# Minibinder replacements at a tyrosine-bearing site on a nucleotidyltransferase

A loop tyrosine is the most distinctive residue of this site on a Blastocatellia nucleotidyltransferase, lying beside a largely nonpolar helical surface. All structures and binding outcomes here come from computation, and none is measured.

Target: MEKTLRVLNRMVKDGVIERYAIGGAVAAIFYVEPINTNDLDIFFHVQDPSAGLDILAPLYEYLGYLGYKGQGEAIDIEGWPVQFLPVFNPLLEEAVEQAKEVRFQRTKTNVMQAEHLVAIMLRQA

Starting binder: HPFTKEDKKALKTIKKYTKKLRKLQDEAMEGMEDEDGGGVSYEEVFEAYEKARNAVKNFKKRRKAAQ

Predicted starting complex, target first:
Amino acid sequence: MEKTLRVLNRMVKDGVIERYAIGGAVAAIFYVEPINTNDLDIFFHVQDPSAGLDILAPLYEYLGYLGYKGQGEAIDIEGWPVQFLPVFNPLLEEAVEQAKEVRFQRTKTNVMQAEHLVAIMLRQA
Amino acid sequence: HPFTKEDKKALKTIKKYTKKLRKLQDEAMEGMEDEDGGGVSYEEVFEAYEKARNAVKNFKKRRKAAQ
Repeated sequence: MEKTLRVLNRMVKDGVIERYAIGGAVAAIFYVEPINTNDLDIFFHVQDPSAGLDILAPLYEYLGYLGYKGQGEAIDIEGWPVQFLPVFNPLLEEAVEQAKEVRFQRTKTNVMQAEHLVAIMLRQA
Repeated sequence: HPFTKEDKKALKTIKKYTKKLRKLQDEAMEGMEDEDGGGVSYEEVFEAYEKARNAVKNFKKRRKAAQ
């Protein structure tokens, strides 16, 4: 997982994404995960969300440059299937903004709080 | 649609398990900082998450049927 998080943090550093947070089941069990059996759901936003119809294309191009293949639901990044989920509503924006910064080994990341995980479930169709 | 008695009970259950999940996450995070581990197991955290998720699912199913 740490290598995967380092790639995500490089995407932020290189300006491919502005900010991200881990959501879904992995966010719930992040601190106690004994086995990687879940997709890593990455909720993100970019500096200019109005820039075009395909927010994901720049991400896939960047990851392809780094040697990571994949399209559709998930991309395998350093042994983890990662699903990139753009934020489109104020609840998701708040969830990413207020995500808790935590350390996994020597790498910092952002993890969604329990209240946002549940609120997102309530709001989804 | 106004909330029924069952709806209010379901929302209370959702709130209960959300609070439990948050408490367990906080304890587990503190355990990562301390090598003692905090005593929080995967099973405890996953159970709280699943109970919250199932309570949400059941609530939404009832609300959809009432509309």

The binder has two helices joined by a loop. Each trial makes replacements in the template, the best binder so far.

## Trial 1: L21I/Y42E

Binder Leu21 packs on target Ala114, and Tyr42 on target Ile29 and Val32. Predicted affinity drops sharply, and no reliable complex emerges. A carboxylate probably suits that nonpolar pair poorly, although the branched Ile21 may also contribute.

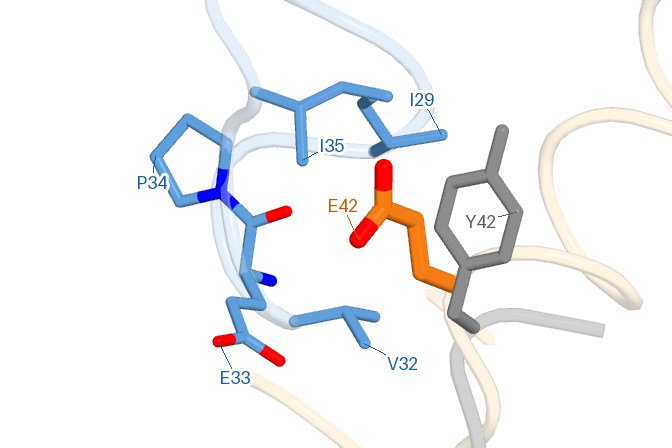
Y42E beside target Ile29 and Val32, with the old side chain gray, the new one orange and target residues blue. Throughout, dashed lines are the polar contacts of just the one model drawn; the text counts only contacts that most of the models share.

## Trial 2: R22E/V40I

Binder Arg22 forms a salt bridge with target Glu115, and loop residue Val40 rests on target Val32. Given these replacements, the binder will likely bind far worse. Its placement becomes uncertain, plausibly because charge reversal turns an attraction into repulsion, though V40I is not tested alone.

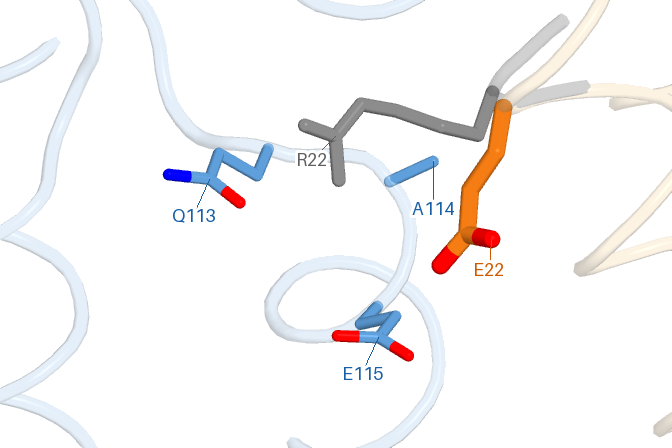
R22E near target Gln113, Ala114 and Glu115.

## Trial 3: A28S/F46R

Binder Ala28 lies against target Tyr31, and Phe46 against target Ile29. The predicted outcome is a large loss of affinity, with no dependable binding mode. Both replacements put polar groups at nonpolar contacts, where shedding water may be costly.

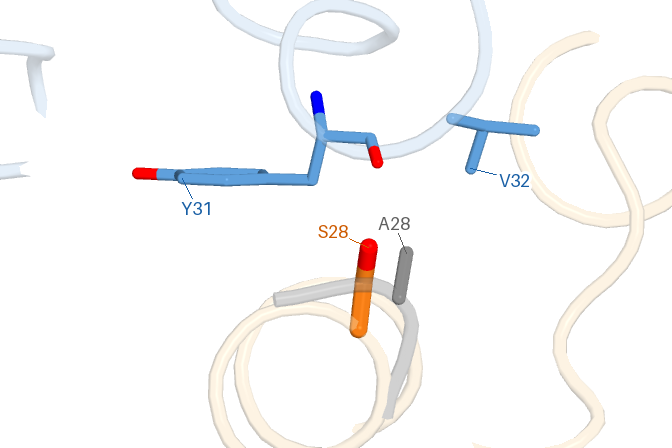
A28S near target Tyr31 and Val32.

## Trial 4: V45L/A52V

In the binder's second helix, Val45 packs on target Ile29 and Val32, while Ala52 only grazes target Val118. As modeled, the pair appears to enhance binding.

Leu45 keeps the same partners, and Val52 now packs on Val118, suggesting that modestly larger aliphatic groups fill spare room. Elsewhere, binder Thr18 gains target Ala114, binder Tyr49 loses target Met121, and binder Arg22 approaches the like-charged target Lys100. This variant becomes the template.

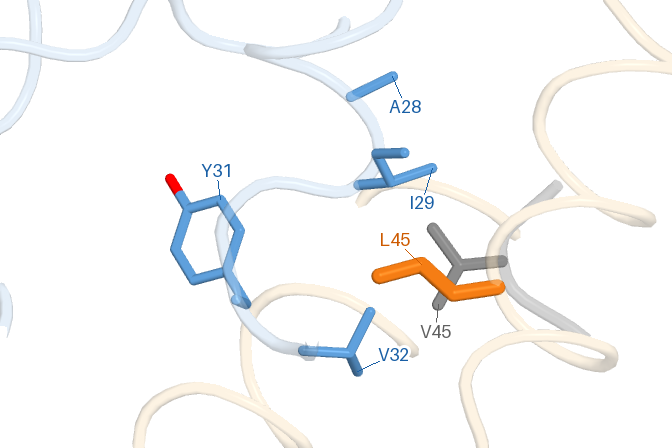
V45L near target Ile29 and Val32.

## Trial 5: M29H/G38S

Binder Met29, in the first helix, packs on target Tyr31, whereas loop residue Gly38 has no lasting contact. The variant's interface is predicted to bind better.

His29 retains Tyr31, adds target Lys100 and Val102, and hydrogen-bonds to Lys100, which binder Arg22 no longer crowds. A ring that both packs and hydrogen-bonds seems suited to this mixed surface, although Ser38, still without contact, could influence the loop. Both are carried forward.

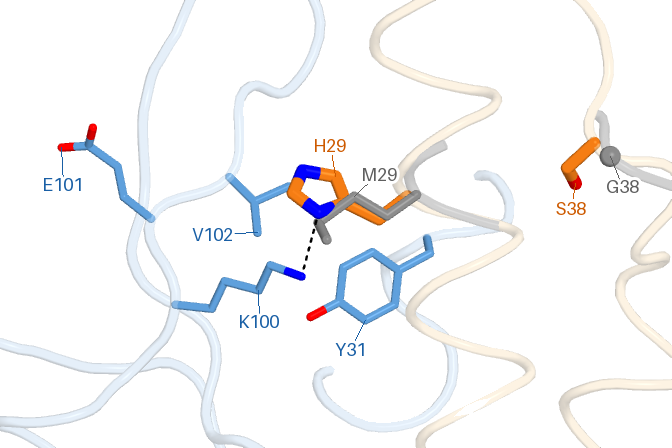
M29H/G38S, with target Tyr31, Lys100 and Val102.

## Trial 6: F46M/Y49W/R53Q

Along the binder's second helix, Phe46 touches target Ile29, Tyr49 target Ala25 and Ala28, and Arg53 target Met121. Predicted affinity goes up.

Met46 and Gln53 keep their predecessors' partners, while Trp49 extends from the alanines to target Leu117 and Met121. The broader indole plausibly covers this hydrophobic patch more fully, but its contribution is not isolated. All three enter the template.

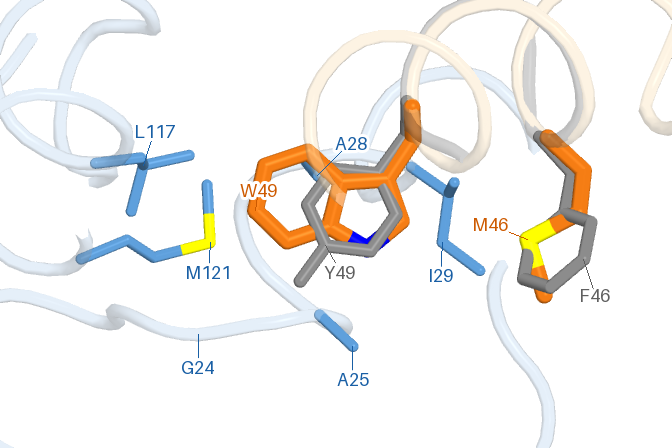
Y49W and F46M near target Ala25, Ala28, Ile29, Leu117 and Met121.

## Trial 7: T18N/Y42F/L45W

Binder Thr18 packs on target Ala114, Glu115 and Val118, while Tyr42 and Leu45 share target Ile29 and Val32. With these replacements, binding will likely be much weaker, and the model finds no convincing arrangement. Tryptophan may overfill the space that leucine fits, though the more polar Asn18 or the missing hydroxyl in Phe42 could also matter.

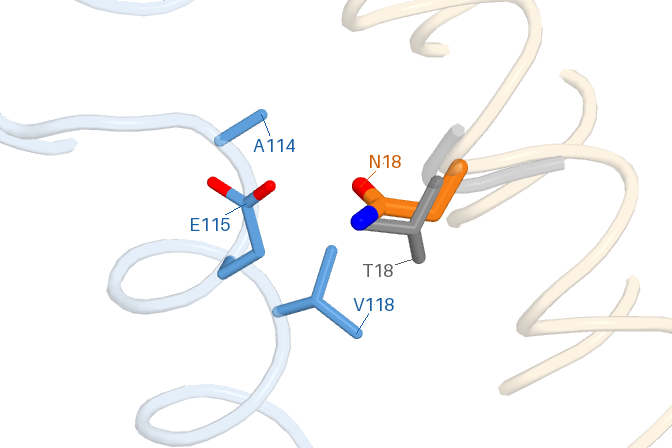
T18N laid onto the template's pose, near target Ala114, Glu115 and Val118.

## Trial 8: G31A/K64R

Neither of the binder's helical residues Gly31 and Lys64 consistently touches the target. The predicted outcome is essentially unchanged affinity. The new residues also stay clear, and any helix stabilization from alanine brings no evident benefit.

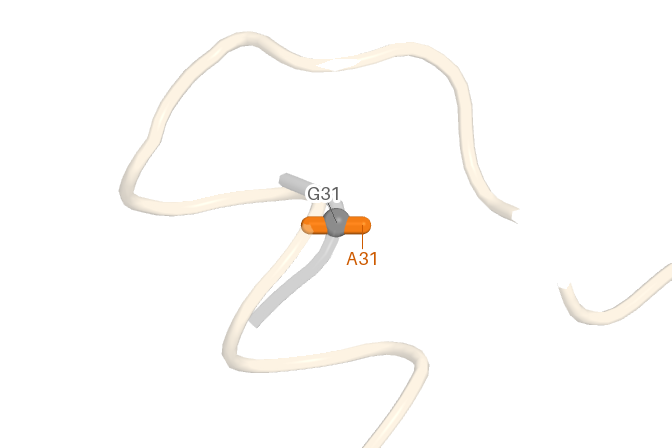
G31A, with no target residue close enough to draw.

## Trial 9: E44Q/E50Q/N58A

Binder Glu44, Glu50 and Asn58 lie on the second helix without stable target contacts. In the model, replacing them leaves binding about the same. None gains a partner, so these two negative charges seem dispensable. Binder Lys60 adds packing on target Leu122, but the template is retained.

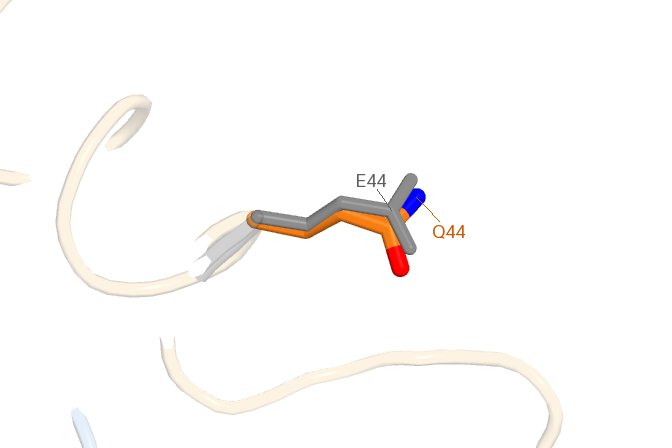
E44Q, with no target residue within drawing range.

## Trial 10: L21A/M32I

On the binder's first helix, Leu21 meets target Ala114 and Met32 meets target Tyr31. The resulting interface is predicted to bind far worse and cannot be placed reliably. Both side chains lose reach, which may leave gaps. Both failed replacements of Leu21 fit a need for its shape, but neither occurs alone.

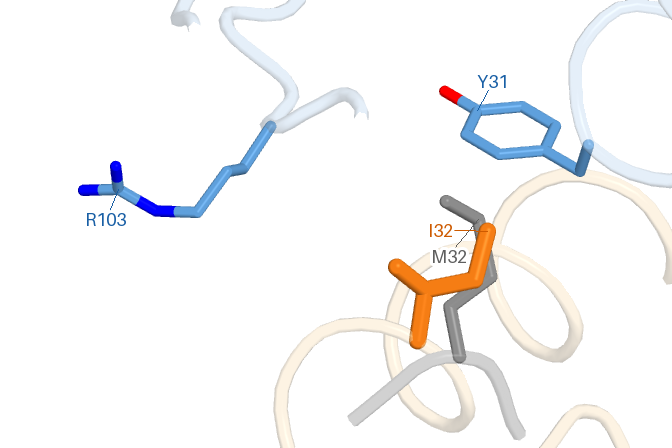
M32I near target Tyr31 and Arg103.

## Trial 11: R22L/W49V

Binder Arg22 now hydrogen-bonds to target Gln113 and packs on Ala114, besides pairing with Glu115. Binder Trp49 spans target Ala25, Ala28, Leu117 and Met121. Predicted affinity falls steeply, and no trustworthy complex forms. Leucine cannot supply the polar bonds and valine is much smaller than tryptophan, so either loss could be responsible.

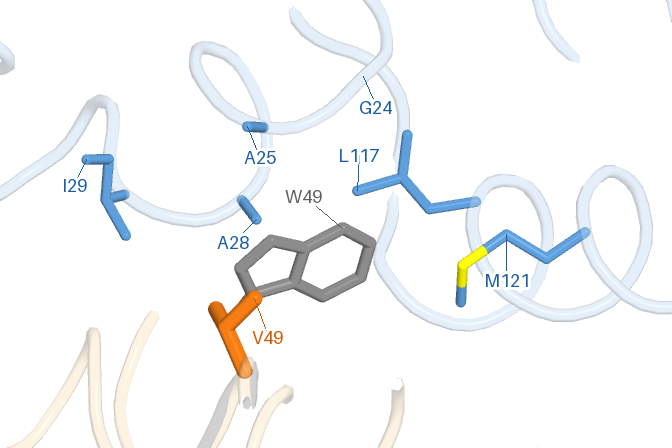
W49V laid onto the template's pose, near target Ala25, Ala28, Leu117 and Met121.

## Trial 12: T18V/H29D/V40M

Binder Thr18 contacts target Ala114, Glu115 and Val118, His29 engages target Tyr31, Lys100 and Val102, and Val40 now only brushes target Val32. So altered, the binder will likely bind much worse.

Val18 keeps its partners and Met40 packs on Val32, but Asp29 holds only Tyr31. Binder Asp26 loses a salt bridge to target Lys100, binder Arg22 loses target Ala114, and binder Val52 loses target Val118. Removing the histidine ring may loosen the wider interface, although the other replacements could share responsibility.

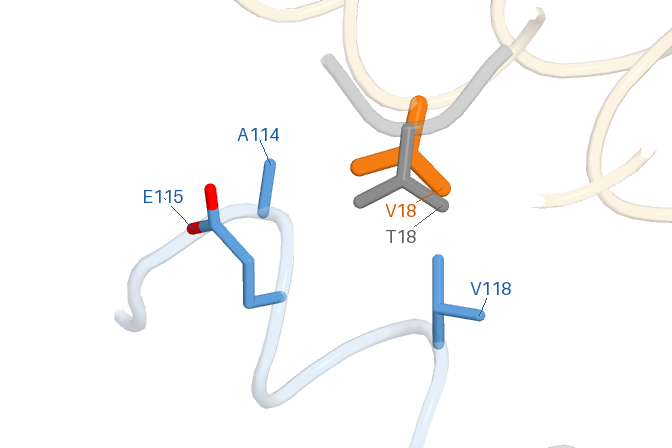
T18V near target Ala114, Glu115 and Val118.

## Trial 13: K19R/N58A

Binder Lys19 and Asn58, one on each helix, lack persistent target contacts. The prediction is little change in affinity. Arg19 preserves the charge, and neither new side chain engages the target.

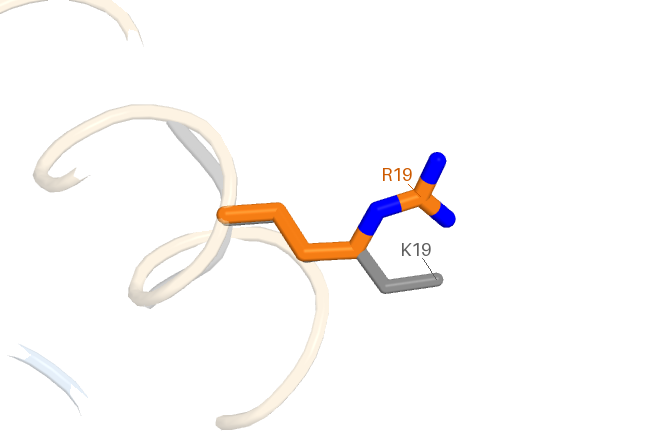
K19R, with no target residue near enough to show.

## Trial 14: D36E/K64R

Binder Asp36, in the loop, and Lys64, late in the second helix, have no regular target partners. Modeled binding appears largely unaffected, probably because both replacements conserve charge and remain outside the interface.

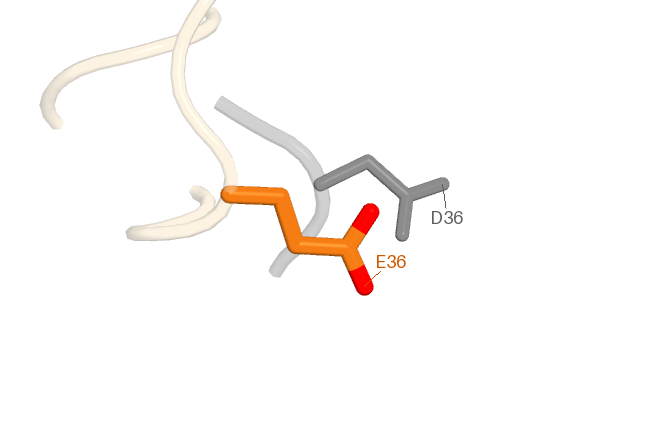
D36E, with no target residue close enough to draw.

## Trial 15: H1Q/E50Q

The binder's terminal His1 and helical Glu50 make no sustained contact with the target. The interface is expected to bind about as before. Neither glutamine finds a partner, consistent with exposed positions that tolerate polar exchanges.

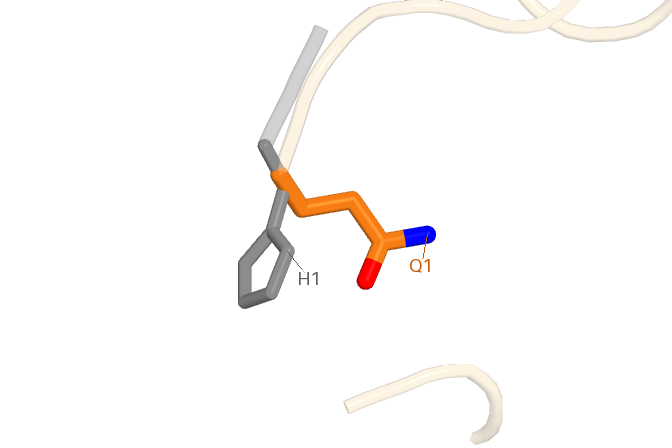
H1Q, with no target residue within drawing range.

## Trial 16: A10S/S41T

Binder Ala10, in the first helix, has no steady target contact, while loop residue Ser41 skims target Val32. Predicted affinity stays about the same. Ser10 remains uninvolved, and threonine's extra methyl group leaves the Val32 contact marginal.

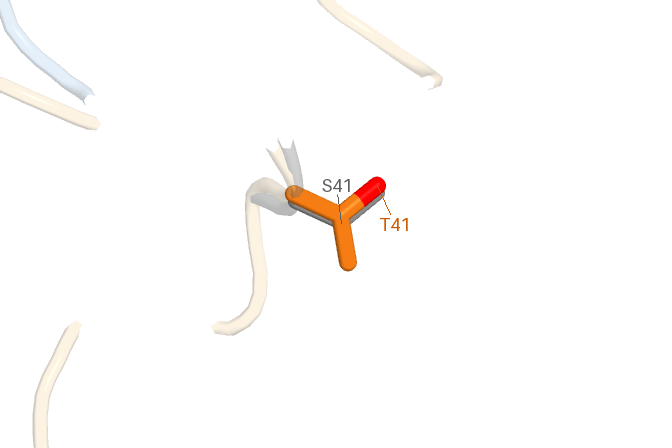
S41T, with no target residue near enough to show.

## What the target favors

The best design is the trial 6 variant, carrying M29H/G38S/V45L/F46M/Y49W/A52V/R53Q. Its interface is modeled with confidence, and its predicted binding is far better than the starting binder's.

Final binder: HPFTKEDKKALKTIKKYTKKLRKLQDEAHEGMEDEDGSGVSYEELMEAWEKVQNAVKNFKKRRKAAQ

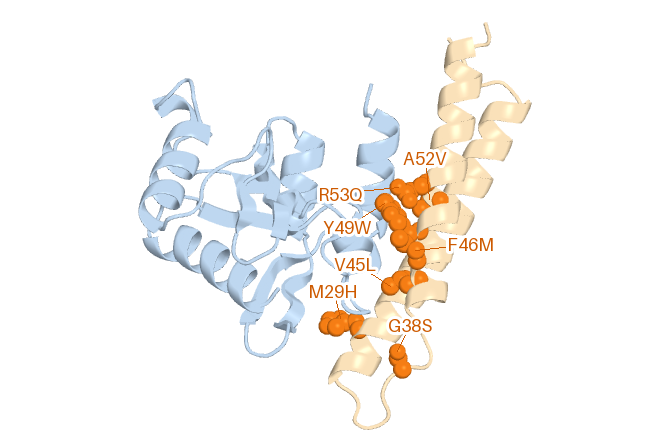
The final complex, with the target pale blue, the binder pale orange and side chains that differ from the start as orange spheres.

On the binder's second helix, the predictions favor fitted hydrophobic packing. Tyr42 and the medium-sized Leu45 and Met46 cover the target's Ile29/Val32 patch. A broad aromatic at position 49 reaches from target Ala25 to Met121, and a small branched residue at 52 meets target Val118. Binder Gln53, Val56 and Phe59 continue over target Met121 and Leu122, while Lys60 hydrogen-bonds to the target backbone.

On the first helix, they favor mixed chemistry. Binder Gln25, Ala28, His29 and Met32 surround target Tyr31, and Thr18 and Leu21 pack on target Ala114. Polar anchors pair binder Arg22 with target Glu115 and Gln113, and binder Asp26 and His29 with target Lys100.

The predictions disfavor charge against the Ile29/Val32 patch, loss of the arginine at binder position 22, aspartate at 29, a very bulky residue at 45, and smaller side chains at 21 or 49. Because replacements are tested in groups, each preference is an inference. Changes confined to positions outside the interface offer little predicted gain.